# Side-chain changes in a minibinder against an archaeal PIN domain-containing protein

The target was a PIN domain-containing protein from Archaea.

Target sequence: MYNLLFDSDALIKLTHSEALIKVCVSFRCIITDDVKREVVDEGKKRFYPDAEIIEKLIEDNLLKIKNPKKKVEIKKNLGSGELSILSLNKEIKNHLIISDDKEFIKELEKEDIDFLIPGDLIILLKKMRKINQKEAKNYIEKMKVFIREEDYKKFKKELEGK

Starting binder sequence: PSMAEIEREIARLKREIAGLSAELNAVIIAWEQAERIRDAAGSGAIQREIDDLNGRILVIMRKLFTAERKLREARRRRRQ

Structure prediction before any mutation:
């Protein structure tokens, strides 16, 4: 069974677009403790409502915690959450990293590690009929300010091509 | 690489993407049918099939993403 493995950036973008709950009920979703600290603990200190949403998904076991046994060596352009995702990626099979962070994606590409971005999951949910066309367009529109213009145009074109 | 080689790679990637898209649609249809059977019958046996189909969907999505990224790169090379 495949697992989705999220970094902090992907969780925040999916939460802001209001799509994270639909993703977590549709797929097996995993983060590390380091990612949880970044999005829940730090978010609570700043009173961001995203932190409460993500924490509830963890409490409801819709977003599961899994940690690497060994950490990879520190990479100077990556935070502890991203290093933990790389470490876990070396240890588990049948997973897919979800990220939209520019520096992390550069590292994934250098290491030839496959990934998807948050909008790809919206397109997949629509294809799986878990959301309709109107809902998919709404999620992509709410995500627009957080994603690259070329990715936004790609997702709009994909939704229109059915 | 020559312009001719770049155009051949673009054509190959377009065919690969089309094939993966068709496969994805077929597997999603099978997954949707299995979900309806589970909802109607409550059978635990169908759950293993649903889980296997979920895994196949994610593998296909990964392959699509890789091919689409390669296609964008090839198109940039064609620009000169």
């Amino acid at each position: 069974m495949y697992n989705l493995l999220f970094d902090s950036d992907a969780l925040i973008k999916l939460t802001h677009s209001e799509a994270l709950i639909k993703v977590c009920v549709s797929f097996r979703c995993i983060i590390t403790d380091d990612v949880k600290r970044e999005v829940v603990d730090e978010g609570k200190k700043r009173f961001y409502p995203d932190a409460e949403i993500i924490e509830k998904l963890i409490e409801d076991n819709l977003l599961k915690i899994k940690n690497p046994k060994k950490k990879v060596e520190i990479k100077k352009n990556l935070g502890s959450g991203e290093l933990s995702i790389l470490s876990l990626n070396k240890e588990i099979k049948n997973h897919l990293i979800i990220s939209d962070d520019k520096e992390f994606i550069k590292e994934l590409e250098k290491e030839d590690i496959d990934f998807l971005i948050p909008g790809d999951l919206i397109i997949l949910l629509k294809k799986m009929r878990k959301i309709n066309q109107k809902e998919a367009k709404n999620y992509i529109e709410k995500m627009k300010v957080f994603i690259r213009e070329e990715d936004y145009k790609k997702f709009k074109k994909e939704l229109e091509g059915k | 690489p020559s312009m001719a080689e770049i155009e051949r790679e673009i054509a190959r990637l377009k065919r690969e993407i089309a094939g993966l898209s068709a496969e994805l649609n077929a597997v999603i249809i099978a997954w949707e049918q299995a979900e309806r059977i589970r909802d109607a019958a409550g059978s635990g046996a169908i759950q293993r099939e649903i889980d296997d189909l979920n895994g196949r969907i994610l593998v296909i999505m990964r392959k699509l993403f890789t091919a689409e990224r390669k296609l964008r790169e090839a198109r940039r090379r064609r620009r000169q």

All structures and binding outcomes described here were computed rather than measured.

## Contacts along the two binder helices

The first candidate combined D51Y, L58Y and R69M on helix 2 and was predicted to diminish binding. In the starting design, binder D51 had rested against target M1, L58 against target Y2, L4 and F27, and R69 against target E109. Tyrosine may have fitted poorly into the largely nonpolar site of L58, but no reliable pose emerged to show this. The starting sequence remained the working design.

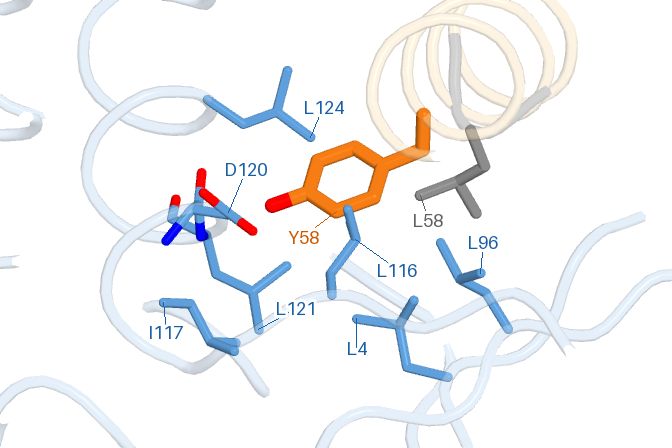
L58Y, overlaid on the earlier pose, with the old side chain in gray, the new one in orange and target residues including L4, L96, L116 and L124 in blue. Dashes in these pictures mark polar contacts in a single prediction; the text counts only contacts that most of the models share.

L24Q and N25Q on helix 1, together with R69M, were strongly disfavored by the calculation. Binder L24 had packed against target K127, which N25 only grazed. Replacing leucine with a polar amide plausibly weakened that packing, although the candidate could not be placed with confidence.

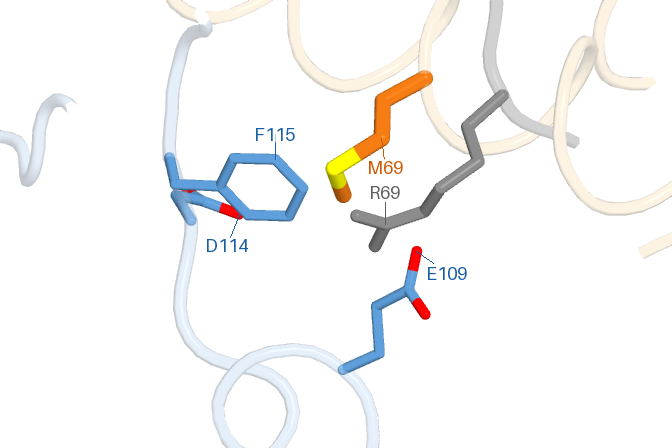
R69M near target E109, D114 and F115.

A candidate carrying E32D, Q33E and E49K was predicted to be neutral and was not retained. The shorter aspartate lost the salt bridge from binder E32 to target R129, while positions 33 and 49 made no lasting contact before or after. The binder shifted, bringing its S21 and L24 to target R129 and releasing its W31 from target M128 and K130. These gains and losses may have balanced.

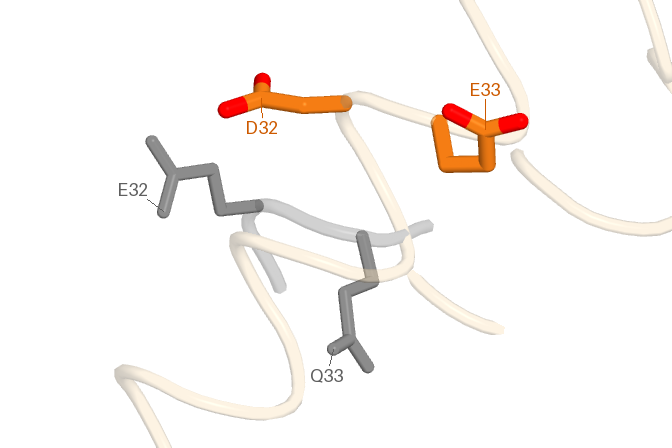
E32D and Q33E, with the old binder overlaid on the new pose and no target residue close enough to draw.

The helix 2 mutations L58M, F65I and R69L were predicted to be harmful. They replaced the leucine lying against target Y2, L4 and F27, the aromatic ring against target F115 and L116, and the arginine beside target E109. Hydrophobic character alone appeared insufficient at these positions, but the pose was too uncertain to locate the problem.

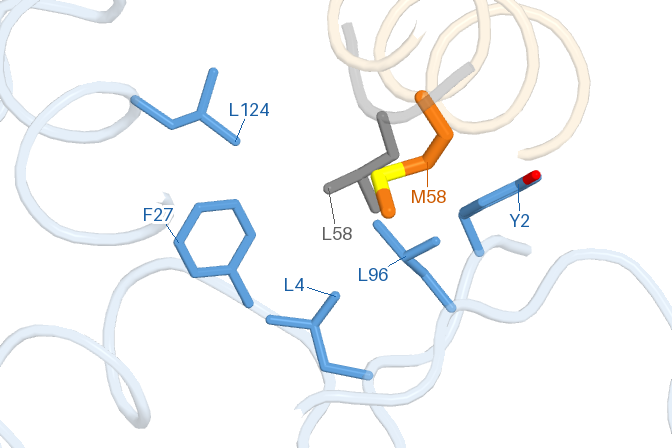
L58M among target Y2, L4, F27, L96 and L124.

## The basic patch around target K127 and R129

S21E with R72K was predicted to boost binding greatly, and this candidate became the working design. Binder S21 had made no stable contact, whereas the longer, negatively charged glutamate formed salt bridges from helix 1 to target K127 and R129. On helix 2, K72 paired with target E150, despite lying near the like charge of target R148; the earlier arginine had not engaged the target.

The pose also moved, placing binder I17 on target K127 and binder L24 on target M128 and R129, while W31 lost its packing. A similar rearrangement had accompanied E32D without benefit, so the new charge pairs were the likelier explanation, although neither mutation was tested alone.

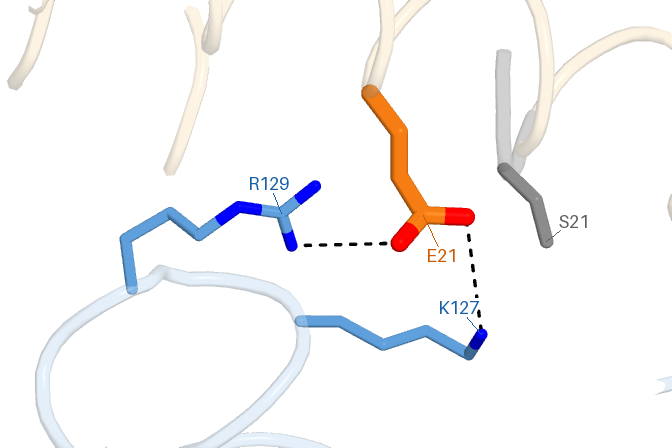
S21E beside target K127 and R129, with the old binder overlaid on the new pose.

The calculation strongly disfavored L24I with K70R. Binder L24 had lain against target M128 and R129, but isoleucine held neither contact, and the salt bridge from binder E21 to target R129 also disappeared. Position 70 gave up only a marginal contact with target D112. Isoleucine branches closer to the backbone than leucine, and this change of shape may have unseated helix 1.

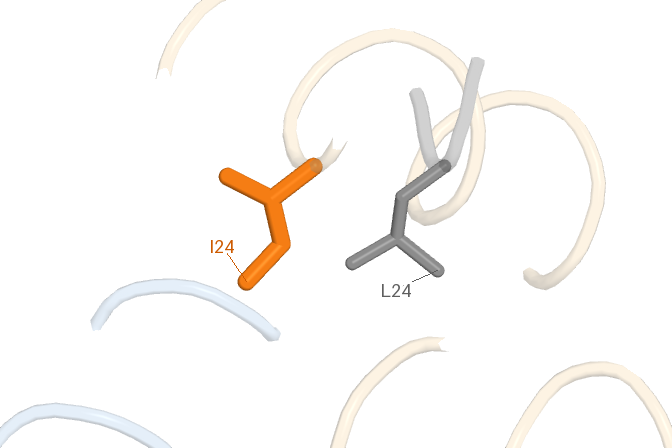
L24I, with the old binder overlaid on the new pose and no target residue within drawing range.

K14E and N54M together were predicted to be harmless but offered no advantage, so neither was kept. Position 14 stayed out of contact. Methionine gave up the hydrogen bond from binder N54 to the backbone of target M128 but packed against target F27 as well as M128. In the shifted pose, target K127 exchanged binder I17 and E21 for L24 and I28, suggesting that new packing could offset the loss of that salt bridge.

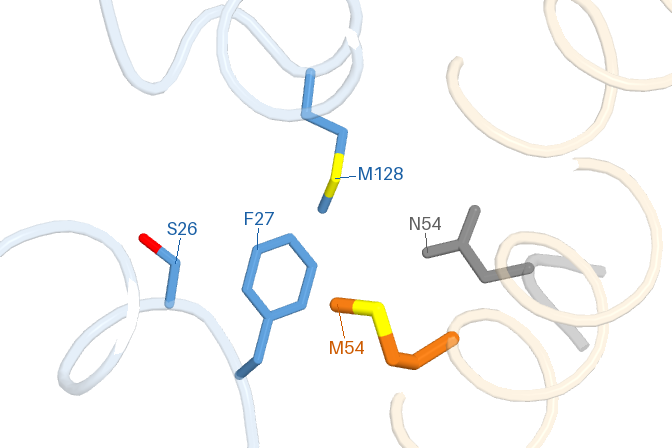
N54M near target S26, F27 and M128, with the old binder overlaid on the new pose.

## The surface around target Y2 and D114

The pairing of L58V and R62Y was predicted to be highly deleterious. The smaller valine retained target Y2 but no longer reached target L124. Binder R62 had hydrogen-bonded to target Y2 and formed a salt bridge with target D114; tyrosine could hydrogen-bond to D114 but could not complement its charge. Either loss may have contributed, as may the accompanying change of pose.

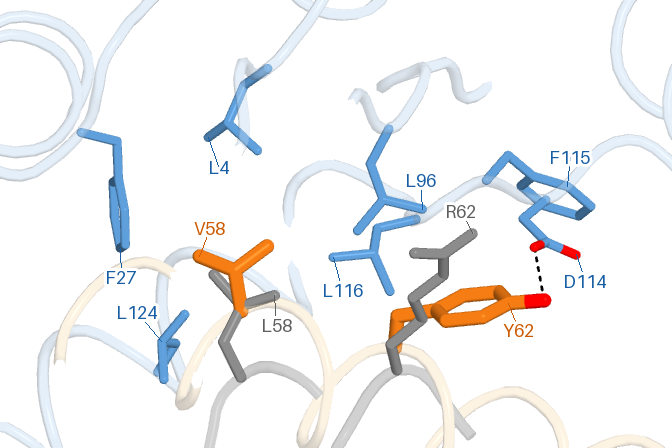
R62Y and L58V with target residues including F27, L96, D114, L116 and L124.

L58A, R62Q and E68L were predicted to diminish binding sharply. Alanine removed most of the side chain that had met target Y2 and L124, and glutamine removed the charge facing target D114. Binder E68 had only brushed target K154. No dependable pose was obtained, so the importance of positions 58 and 62 could only be inferred from their former contacts.

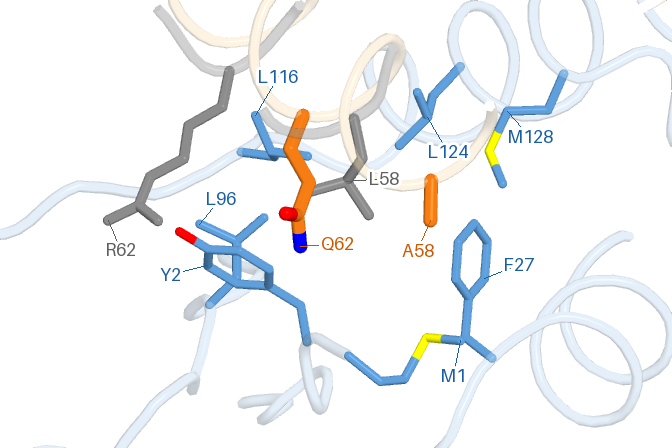
R62Q and L58A, overlaid on the earlier pose, near target Y2, F27, L96, L116 and L124.

A candidate with N25Q and R62H was heavily disfavored by the calculation. Binder N25 had hydrogen-bonded to target R129, and the longer glutamine did not preserve this bond. Histidine at position 62 hydrogen-bonded to target D114 and the backbone of target F115, but lost the salt bridge and the contact with target Y2 as the binder shifted. A short, mostly uncharged ring was probably a poor substitute for arginine.

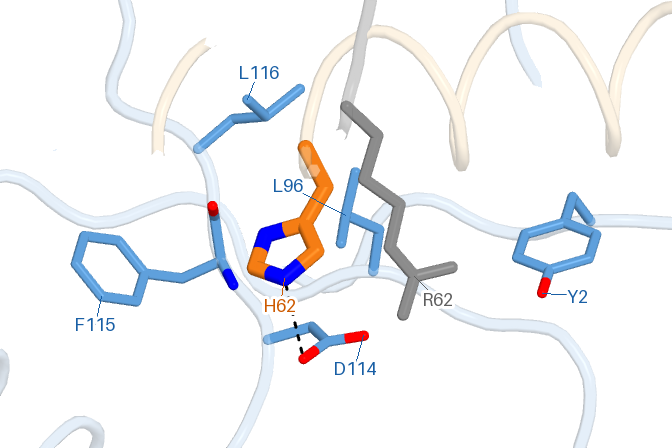
R62H among target Y2, L96, D114, F115 and L116.

## Helix 2 from target M128 to the acidic residues E109 and E150

N54R, K72Q and E73K were predicted to be beneficial, and all three entered the working design. Binder R54 kept the hydrogen bond to the backbone of target M128 and added packing against target K130, despite their like charges. Binder Q72 replaced the salt bridge to target E150 with a hydrogen bond, removing a positive charge near target R148.

The charge reversal at position 73 created a salt bridge to target E109 where there had been no stable contact. In addition, binder R76 paired with target E150, and binder I57 met target K127. Better charge matching along helix 2 was a plausible cause of the gain, but the individual contributions were not separated.

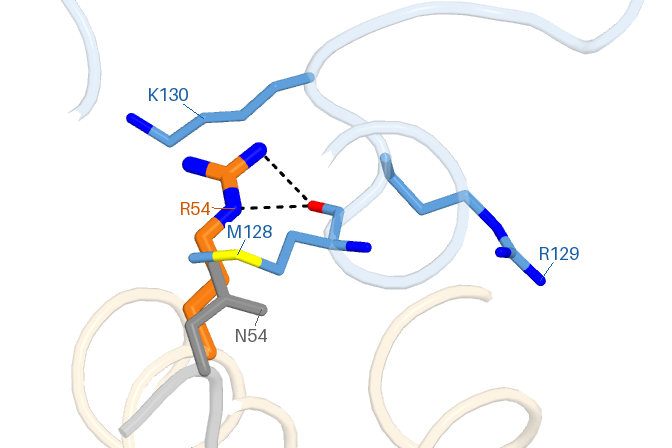
N54R beside target M128, R129 and K130.

E21D, I57E and L58I were predicted to be very harmful. The shorter aspartate retained the salt bridge to target K127 but lost target R129. Glutamate at position 57 scarcely touched target K127, despite its complementary charge, and isoleucine at position 58 kept target L124 while losing Y2 and F27. Binder L24 also left target M128 and R129. Reach and shape thus seemed to matter even where charge or hydrophobicity was conserved.

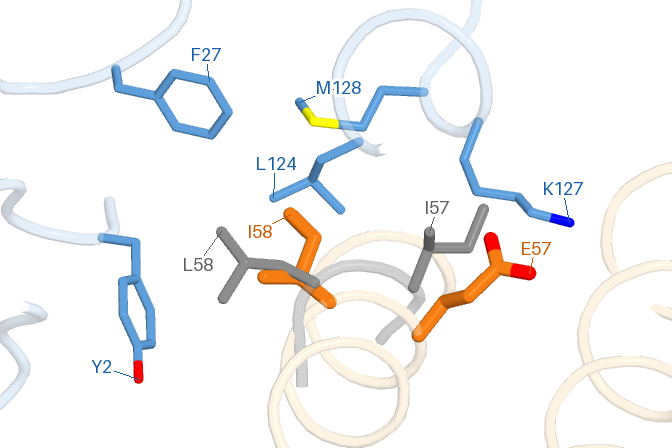
L58I and I57E near target Y2, F27, L124, K127 and M128.

The calculation disfavored R54W with R69Q. Tryptophan spread across target M1, Y2, L4, F27, L124 and M128 and hydrogen-bonded to the backbone of Y2. Binder R69, however, had by this stage formed a salt bridge with target D120 and a hydrogen bond to the backbone of target F115, and glutamine kept neither. The pose also shifted, taking binder I17 and E21 off target K127. The broader nonpolar contact apparently did not make up for these losses.

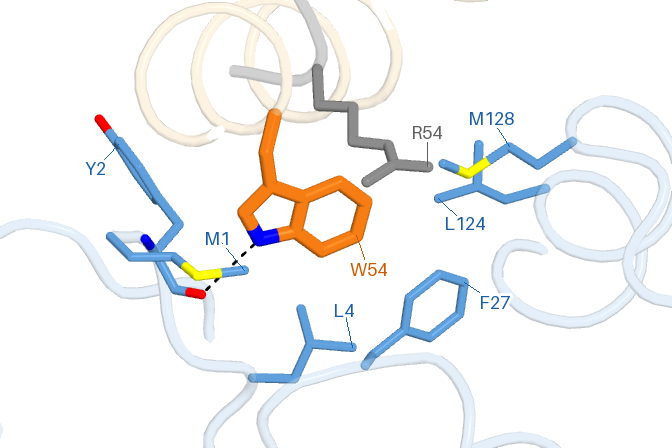
R54W among target M1, Y2, L4, F27, L124 and M128, with the old binder overlaid on the new pose.

Combining R54Y, R62K and K73H was predicted to diminish binding greatly. Tyrosine left target M128 and K130 for Y2 and F27 in an altered pose. Lysine at position 62 still lay against target L96 and D114 but made neither the salt bridge nor the hydrogen bond to target Y2, and histidine at position 73 lost the pairing with target E109. The combined loss of charge pairs may have accounted for the size of the effect.

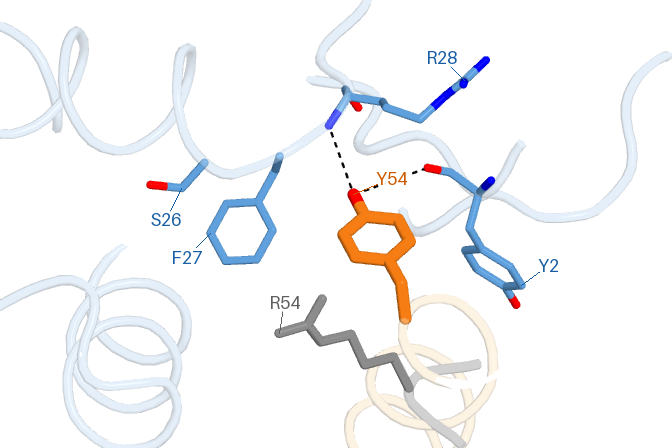
R54Y near target Y2, S26, F27 and R28, with the old binder overlaid on the new pose.

A candidate bearing I57P, R62K and F65A was predicted to be strongly deleterious. Lysine kept the salt bridge to target D114 this time but again lost target Y2. Alanine removed the ring that had covered target L116, D120 and I123, leaving only glancing contacts. Proline lost the packing on target K127 and, lacking a backbone amide hydrogen, may also have destabilized helix 2. The pose shifted, and no single mutation could be held responsible.

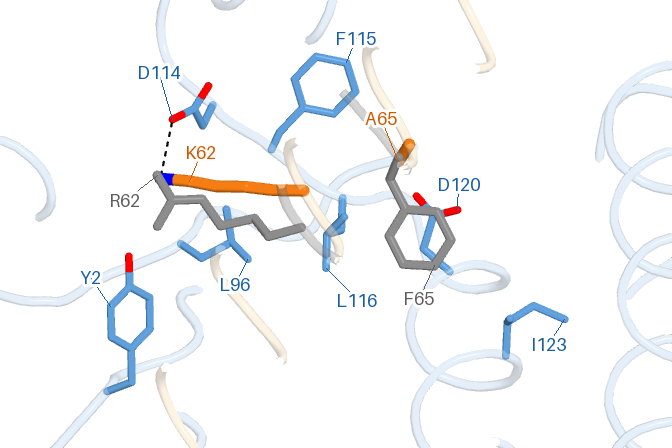
R62K and F65A with target residues including Y2, D114, L116, D120 and I123.

## The interface as a whole

The best design carried S21E, N54R, R72Q and E73K relative to the start, over which it was strongly favored by the calculation. Its interface was predicted with confidence.

Final binder sequence: PSMAEIEREIARLKREIAGLEAELNAVIIAWEQAERIRDAAGSGAIQREIDDLRGRILVIMRKLFTAERKLQKARRRRRQ

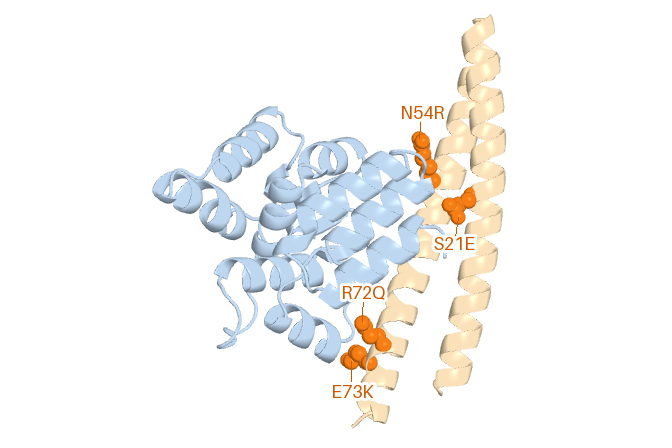
The final complex, with the target in pale blue, the binder in pale orange and side chains that differ from the start as orange spheres.

The predictions favored a nonpolar center flanked by matched charges. On helix 2, the center called for leucine at position 58 against target Y2, F27 and L124, and phenylalanine at 65 against target L116 and I123, supported by binder I57, V59 and M61. Facing the target's acidic residues, the favored binder had arginine at 62 for D114, arginine at 69 for D120, lysine at 73 for E109, and glutamine at 72 with arginine at 76 for E150. Its arginine at 54 donated a hydrogen bond to the backbone of target M128. On helix 1, the predictions favored a glutamate at 21, long enough to reach both target K127 and R129, with leucine at 24 and asparagine at 25 alongside.

Every candidate that altered binder L24, N25, I57, L58, R62, F65 or R69 was disfavored, although each carried more than one mutation. The predictions therefore argued against shortening or neutralizing the side chains that met target R129, D114 and D120, trimming the nonpolar center, or placing proline within helix 2. They also gave reason for caution with aromatic residues at position 54 and with seemingly conservative exchanges, such as isoleucine at 24 or 58 and lysine at 62.